The target is the bacterial iron-sulfur cluster insertion protein ErpA: MTLKVTDKAAELLREIKEELAEAPDQTLRLVQREGSFELAFDEAREGDQVYHSEGIPVLLVSPSVADLLANATIDVEETDQGPRLTLSTSE

The starting nanobody, numbered sequentially along its chain: EVQLVESGGGLVQPGGSLTLSCAASGFTISNYNMAWYRQAPGKKRELVAFILVGSMRIYMDSVKGRFTISRDNAKNSVYLQMNSLRAEDTAVYYCAAIRGSFRVDSWGQGTLVTVSS

Folding the sequences together gives this model.
Amino acid sequence: MTLKVTDKAAELLREIKEELAEAPDQTLRLVQREGSFELAFDEAREGDQVYHSEGIPVLLVSPSVADLLANATIDVEETDQGPRLTLSTSE
Amino acid sequence: EVQLVESGGGLVQPGGSLTLSCAASGFTISNYNMAWYRQAPGKKRELVAFILVGSMRIYMDSVKGRFTISRDNAKNSVYLQMNSLRAEDTAVYYCAAIRGSFRVDSWGQGTLVTVSS
Repeated sequence: MTLKVTDKAAELLREIKEELAEAPDQTLRLVQREGSFELAFDEAREGDQVYHSEGIPVLLVSPSVADLLANATIDVEETDQGPRLTLSTSE
Repeated sequence: EVQLVESGGGLVQPGGSLTLSCAASGFTISNYNMAWYRQAPGKKRELVAFILVGSMRIYMDSVKGRFTISRDNAKNSVYLQMNSLRAEDTAVYYCAAIRGSFRVDSWGQGTLVTVSS
């Protein structure tokens, strides 16, 4: 029904926000671009699906992107080079 | 030794486009988060776009929808496609390699972009 963001992914997104955001109201938004997905800092908008880590908003998803990703999961894969965000679908 | 060499800067009219390139040597970019920063005259150096080891891309609000960061691990290079350029995009653009702590490990020398009518 709805995009899943694992606790580990939310934590990494929080760390990214804490290190890179220029203002507290700037939160990463998942955006679709040319067949892939990216993150961009943005202000929350009415209708967004908002994900949190420890009470802090860490990911914004518009209604249209939420519909596209209803069966998807954002997770973290631990690699030899460090943690990596992943996006997968169950289809 | 680690080197980052930017190229592709120049003079462009508002609304125009440029592609910046960053060639890395002395290390493998596939192991690093990579970023573009910029510094306008009289201002602090600021982040523009960030690409994670896993190819997830992160953009600052001021450039979202206009700029695209990418990497080519086979060429050991990072790129910044800049579209719909505005006068406020005028700056020296720096490529950066970042490990672990989101702190810059290595900087390039910079390439100047001037957006002027």

All structures and effects described here were predicted by computer, and none was measured.

## Step 1: N31D, R57G, Y59V and F102L

The starting design served as the first reference. Its R57 and Y59 formed backbone hydrogen bonds with an ErpA strand, and both touched target E38, R57 through a salt bridge. Binder N31 lay against target Q81, and F102 against the target helix at E15, I16 and E19.

The four mutations brought a large predicted loss. No reliable complex emerged, so the blame could not be assigned.

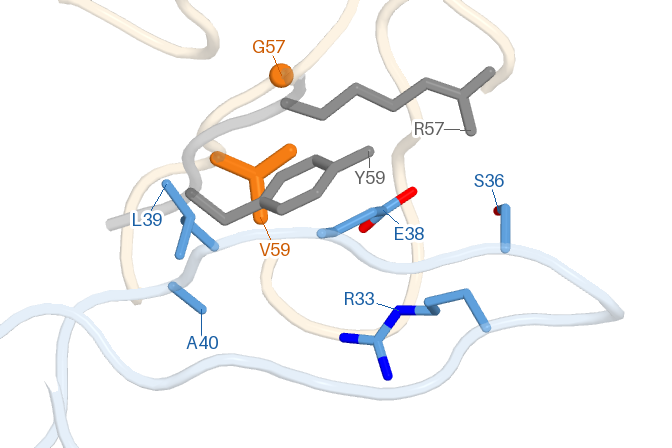
Y59V and R57G near target R33, E38 and L39, with old side chains in gray, new ones in orange and target residues in blue. These views use one predicted model apiece and draw its polar contacts as dashes; the text goes by what most predictions agree on, which may be fewer bonds.

## Step 2: Y59F

This mutation removed only the hydroxyl from Y59 in CDR2, which rested on target E38 and paired its backbone with target L39 and F41.

It was predicted to be harmful, and the binder could not be placed with confidence. Phenylalanine keeps the ring, so the hydroxyl seemed to matter, though the starting contacts did not show why.

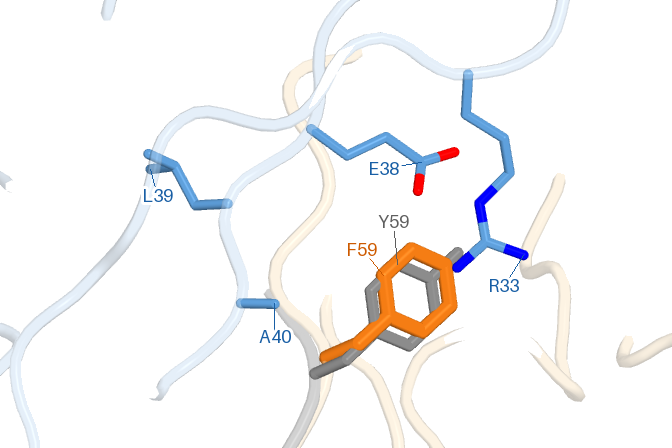
Y59F beside target R33, E38, L39 and A40.

## Step 3: N31D, L52M and R103K

In the reference, N31 in CDR1 touched target Q81, L52 in CDR2 touched target L85, and R103 in CDR3 had no lasting partner.

The result was a large predicted gain, and this design became the reference. M52 reached both I16 and L85 on the target, D31 stayed on Q81, and K103 remained free. Binder Y59 also gained a hydrogen bond to target R33. Flexible methionine may suit the hydrophobic space between helix and strand, but this step did not separate the three mutations.

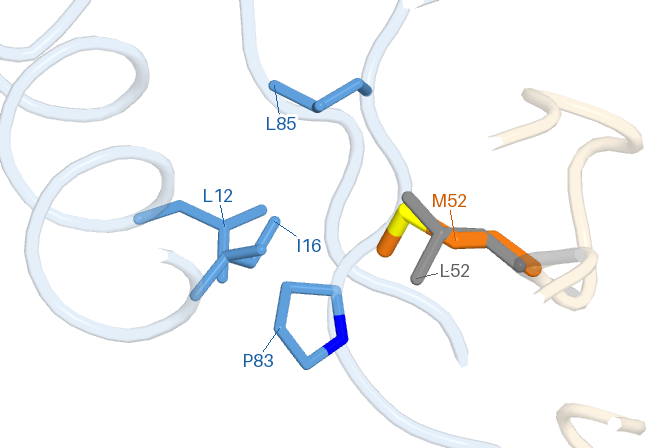
L52M among target L12, I16, P83 and L85.

## Step 4: G54D

G54 in CDR2 only grazed target R84. Putting aspartate there was predicted to be very harmful.

D54 brushed target L85, T86 and L87 without forming a salt bridge to R84. Meanwhile, binder M52 lost target I16, and Y59 lost its bond to target R33. The loop may need glycine's small size or backbone freedom to sit properly.

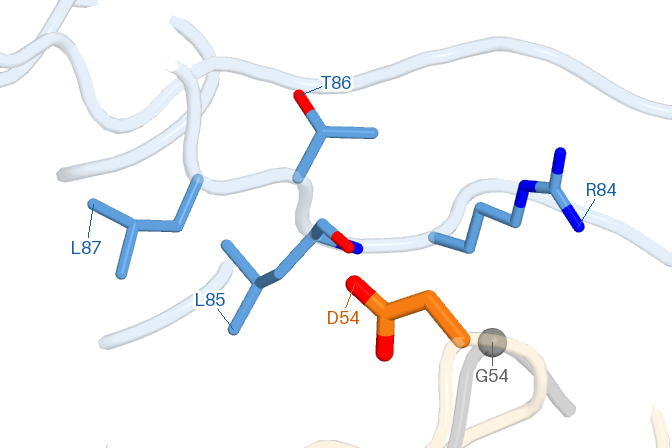
G54D next to target R84, L85, T86 and L87.

## Step 5: R57Q

Binder R57 held a salt bridge with target E38, a hydrogen bond to S36 and a backbone bond to L39. Exchanging it for neutral glutamine gave a large predicted loss.

Q57 kept only the backbone bond, and binder Y59 let go of target R33. A positive charge beside the acidic E38 was probably useful.

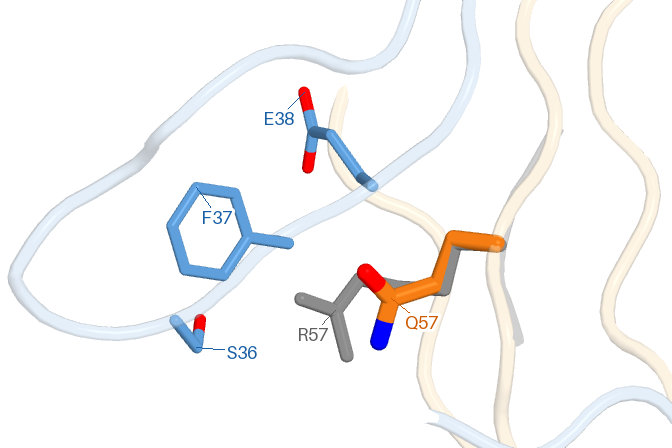
R57Q alongside target S36, F37 and E38.

## Step 6: F50I, G54R, I58M and S101Y

Two of these positions covered hydrophobic target residues: F50 sat on L20, and I58 on I16, L39 and F41. Binder G54 and S101 only skimmed target R84 and E19, respectively.

Together the mutations were predicted to be very harmful, leaving no trustworthy binding pose. Reshaping two hydrophobic contacts could have spoiled the fit, as could the added bulk at 54 and 101.

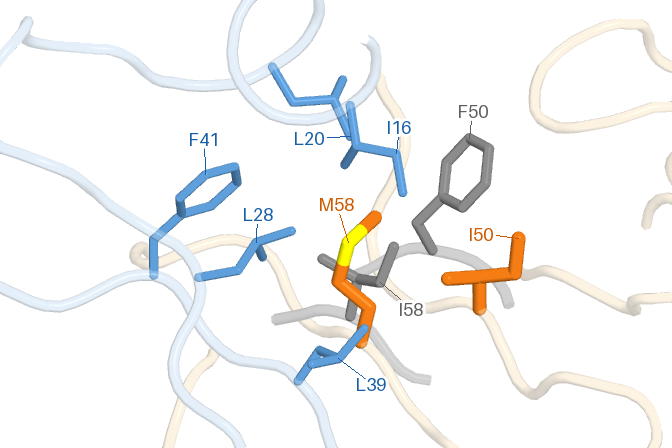
I58M and F50I with target I16, L20, L28, L39 and F41.

## Step 7: F50L, Y59E, S101G and F102I

Binder Y59 lay on target E38 and bonded to R33. The others faced the target helix, with F50 on L20, F102 on I16 and E19, and S101 just reaching E19.

A large predicted loss followed, and the complex was too uncertain to read. Glutamate at 59 may have been repelled by target E38, although the binder also gave up three aromatic rings at once.

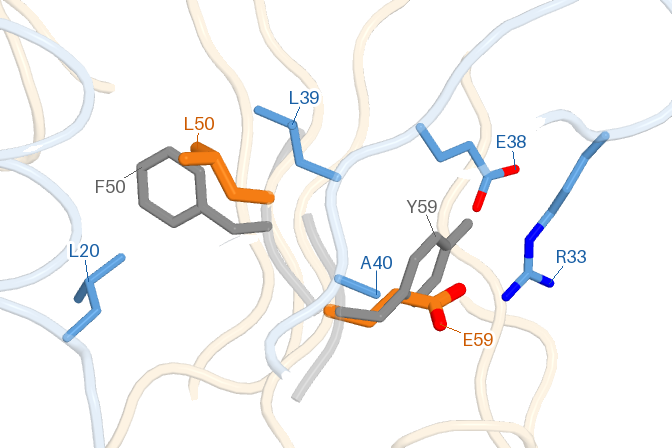
Y59E and F50L with target L20, R33, E38 and L39.

## Step 8: D31H, G54W, R57Y and Y59W

Bulky rings replaced binder R57 and Y59, which gripped the target strand around E38 and L39, as well as D31 and G54, which sat by target Q81 and R84.

This set was predicted to do severe harm. With no dependable pose, crowding and the loss of the salt bridge to target E38 were only possible explanations.

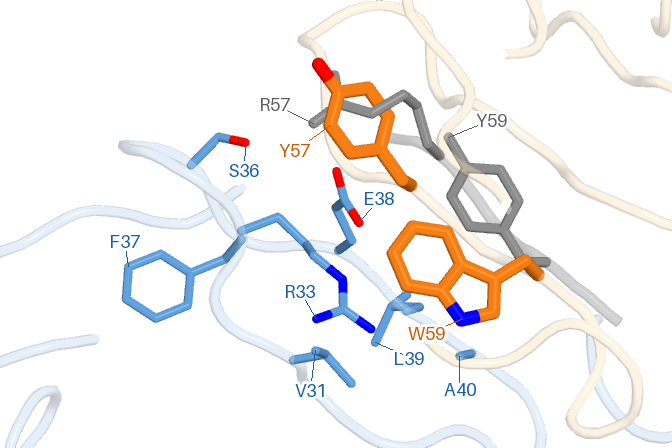
Y59W and R57Y near target R33, S36, E38 and L39.

## Step 9: D31F, F50Y, V53P and Y59S

Binder D31 touched target Q81, F50 touched target L20, and V53 lightly met target R84. Y59 engaged target R33 and the neighboring strand.

The prediction was a heavy loss, with no convincing placement of the binder. Serine cannot cover the surface that tyrosine does, and proline may have distorted CDR2, but neither effect was isolated.

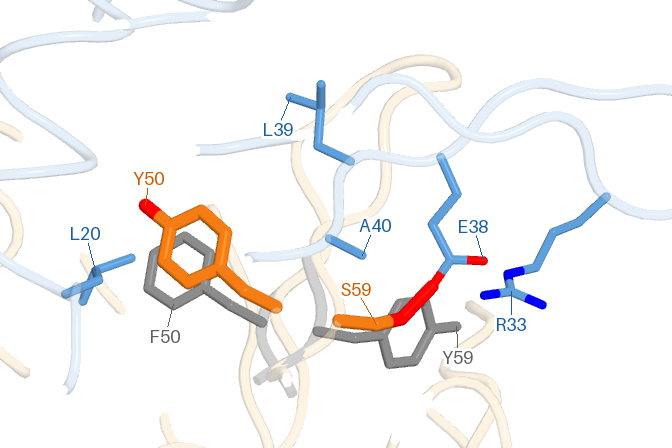
Y59S and F50Y with target L20, R33, E38 and L39.

## Step 10: F50W, R57K and I58V

Each mutation stayed within a chemical family. Beforehand, F50 contacted target L20, R57 bonded to target S36, E38 and L39, and I58 nestled among target I16, L39 and F41.

The combination was predicted to be very harmful. W50 still met L20, while K57 kept the backbone bond but lost the salt bridge and the S36 bond. V58 reached only L39, and binder Y59 lost target R33. Valine may have underfilled the hydrophobic patch, though the missing polar contacts could also account for the result.

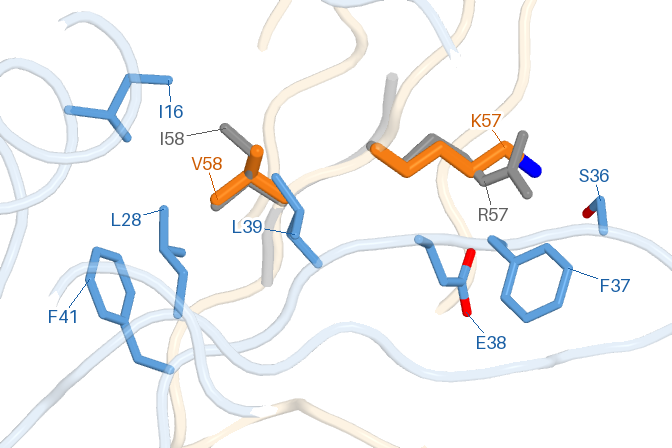
I58V and R57K against target I16, S36, E38, L39 and F41.

## Step 11: R57H

Here histidine alone replaced binder R57, the partner of target S36, E38 and L39. The predicted loss was large, and no reliable pose was found.

Histidine is shorter and mostly uncharged at neutral pH. Like glutamine, it probably could not supply the positive charge that suits this spot.

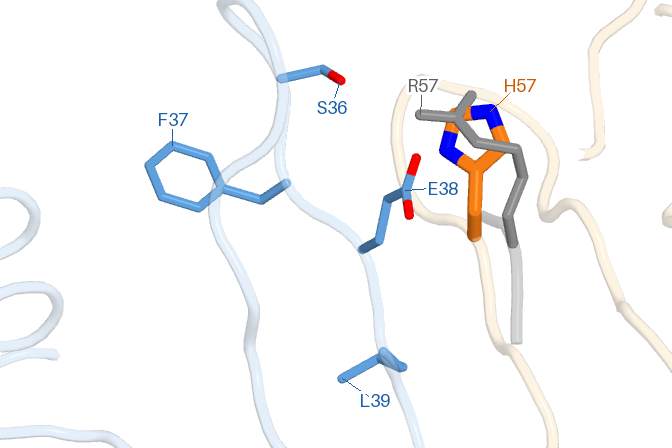
R57H beside target S36, F37, E38 and L39.

## Step 12: M56W

M56 in CDR2 leaned on target E38 and L39. Tryptophan was predicted to be harmless but no real improvement, so the reference kept methionine.

W56 spread across target L30, F37, E38, L39, L85 and L87, and hydrogen-bonded to the L85 backbone. Binder F102 picked up target L20, while M52 lost target L85. The site apparently had room for a large ring, but broader contact did not make a better design.

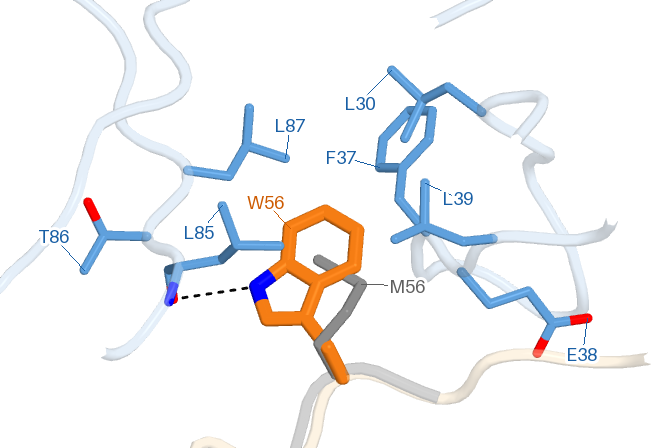
M56W among target L30, F37, E38, L39, L85 and L87.

## Step 13: M56L

The same methionine, lying on target E38 and L39, next became leucine. This was predicted to be very harmful.

L56 touched target L39 and L85 but left E38. Binder M52 lost both target I16 and L85, V53 replaced D31 against target Q81, and F102 gained target L20. Since tryptophan was tolerated, leucine's shorter reach and forked tip seemed likelier culprits than bulk.

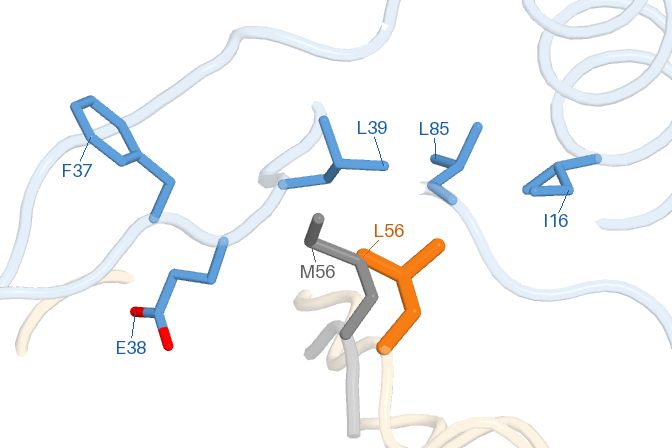
M56L near target I16, E38, L39 and L85.

## Step 14: D31N, V53T and Y59R

Binder D31 rested on target Q81, and V53 hardly reached target R84. Y59 lay over target E38 while bonding to R33.

The three mutations produced a large predicted loss. N31 kept Q81, T53 settled on R84, and R59 retained the backbone pairing and added a salt bridge to E38. However, R59 also brought a positive charge close to target R33 in place of a hydrogen bond, and binder R57 lost target S36. Those costs may have outweighed the new contacts.

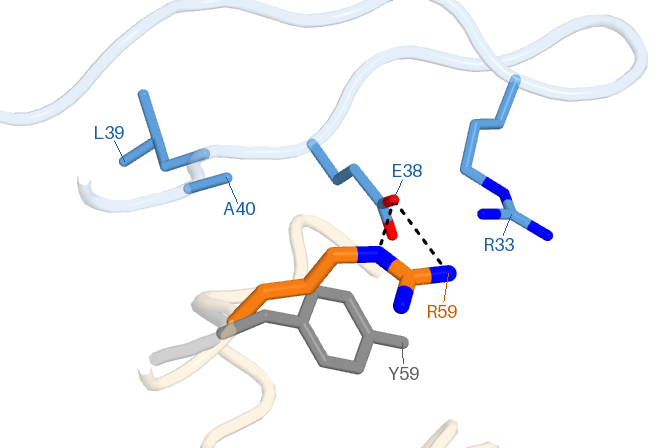
Y59R beside target R33, E38, L39 and A40.

## Step 15: G100R

G100 in CDR3 had no persistent contact with ErpA. Arginine there was predicted to be helpful, and the design became the new reference.

R100 lay against target G82 and P83. Binder V53 gained target Q81, although M52 slipped off target L85. The long side chain probably extended the interface to a target loop that glycine could scarcely reach.

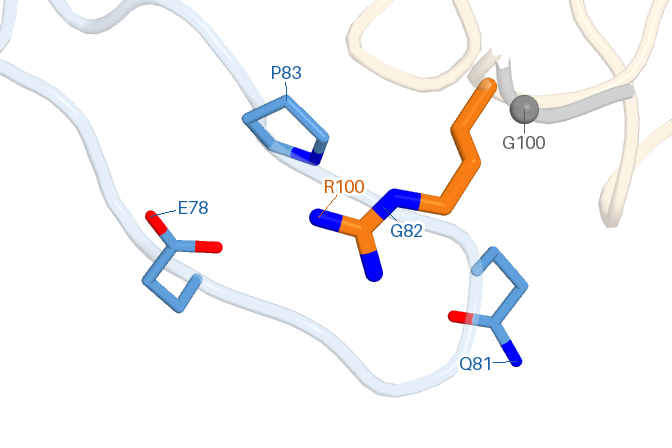
G100R by target E78, Q81, G82 and P83.

## Step 16: T28S, I29V, R100G and K103R

Binder T28 and I29 had no stable target partners. R100 touched target G82 and P83, and in this reference K103 formed a salt bridge with target E19.

The outcome was a large predicted loss. G100 only brushed the target loop, R103 made no lasting contact, and S28 and V29 stayed out of the interface. Losing the two CDR3 contacts was the likeliest cause, though indirect effects from CDR1 remained possible.

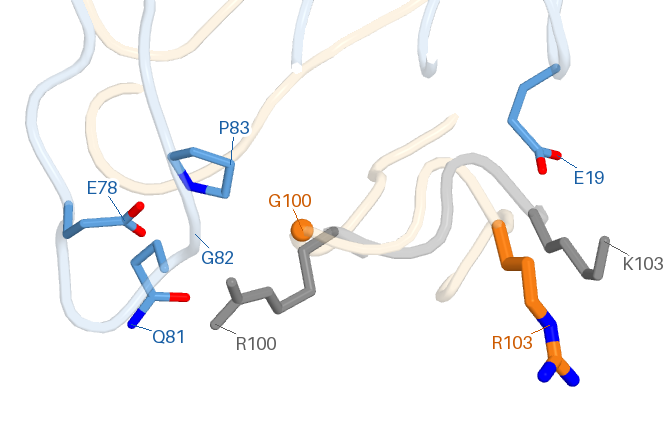
R100G and K103R with target E19, Q81, G82 and P83.

## Step 17: Y32N, S55G, R57K and I98A

Binder Y32, S55 and I98 made no steady contact with ErpA. In the current reference, R57 held only its backbone bond to target L39.

These mutations gave a predicted gain, and all four were carried into the reference. K57 kept that bond and the positive charge, while the other three still had no target partners. The contacts did not explain the improvement, but lysine at 57 was evidently acceptable in this setting.

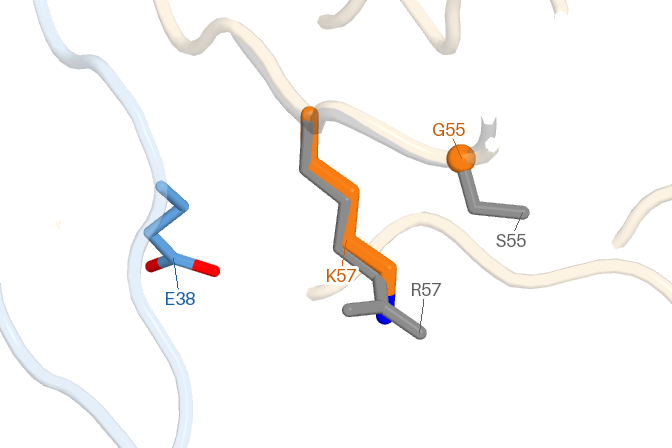
R57K and S55G near target E38.

## Step 18: V53I, K57R, Y59I and F102Y

Binder V53 touched target Q81, K57 and Y59 paired with the target strand, and F102 covered target L12, E15, I16 and E19.

The set was predicted to be very harmful. Y102 kept the helix contacts, I53 moved to target R84, and R57 bridged to target E38 while nearing the like-charged R33. I59 lost target R33, E38 and F41, keeping only the L39 backbone bond. Binder I58 also lost target I16, and K64 lost target A40 and D42. Replacing Y59 may have loosened this whole stretch, although it was not the only change.

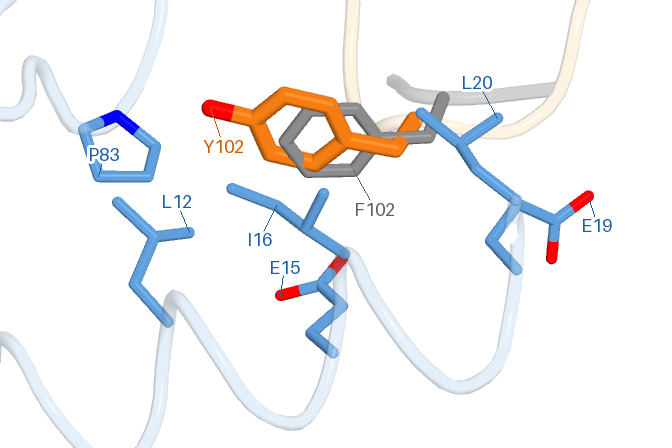
F102Y against target L12, E15, I16 and E19.

## Step 19: D31N

This mutation restored the starting asparagine at binder position 31, where aspartate lay against target Q81. It was predicted to be harmless, with no clear benefit, and the reference kept D31.

N31 made the same contact, and binder F102 added target L20. The charge at 31 seemed to matter little, suggesting that the gain in step 3 owed more to L52M, R103K or both.

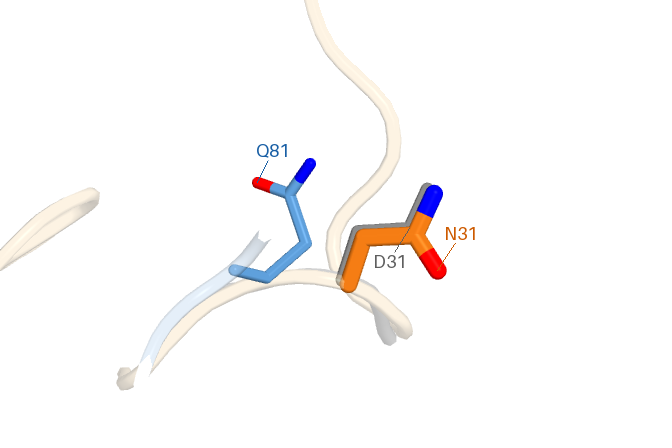
D31N next to target Q81.

## What ErpA wants from a binder

The best design was the one from step 17: EVQLVESGGGLVQPGGSLTLSCAASGFTISDNNMAWYRQAPGKKRELVAFIMVGGMKIYMDSVKGRFTISRDNAKNSVYLQMNSLRAEDTAVYYCAAARRSFKVDSWGQGTLVTVSS

It carried N31D, Y32N, L52M, S55G, R57K, I98A, G100R and R103K. Together these gave a large predicted gain over the start, with a confidently modelled interface.

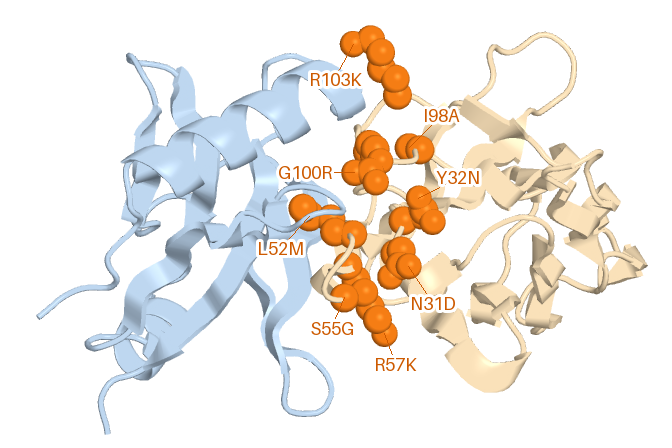
The final complex, with ErpA in pale blue, the binder in pale orange and side chains that differ from the start as orange spheres.

The predictions favored a CDR2 that paired its backbone with target L39 and F41 through positions 57 and 59. Tyrosine suited 59, where it lay on target E38 and bonded to R33. Every design that replaced it fared worse, even with phenylalanine. Position 57 did best with a long, positive side chain, either arginine or, in the final setting, lysine.

Beside that strand, the favored designs covered hydrophobic target residues, with F50 on L20, M52 on I16 and L85, I58 on I16, L39 and F41, and F102 along the helix. These positions changed only in groups, so their individual preferences remained uncertain. Position 56 accepted methionine or tryptophan. Around the rim, the predictions favored long, basic side chains: R100 finished bonded to the backbone of target D80, while K103 and the unchanged framework K64 formed salt bridges with target E19 and D42, respectively.

The predictions argued against aspartate in place of G54, leucine at 56, glutamine or histidine at 57, and replacing several core contacts at once. The better designs kept the strand pairing and its hydrophobic neighbors engaged while adding contacts around them.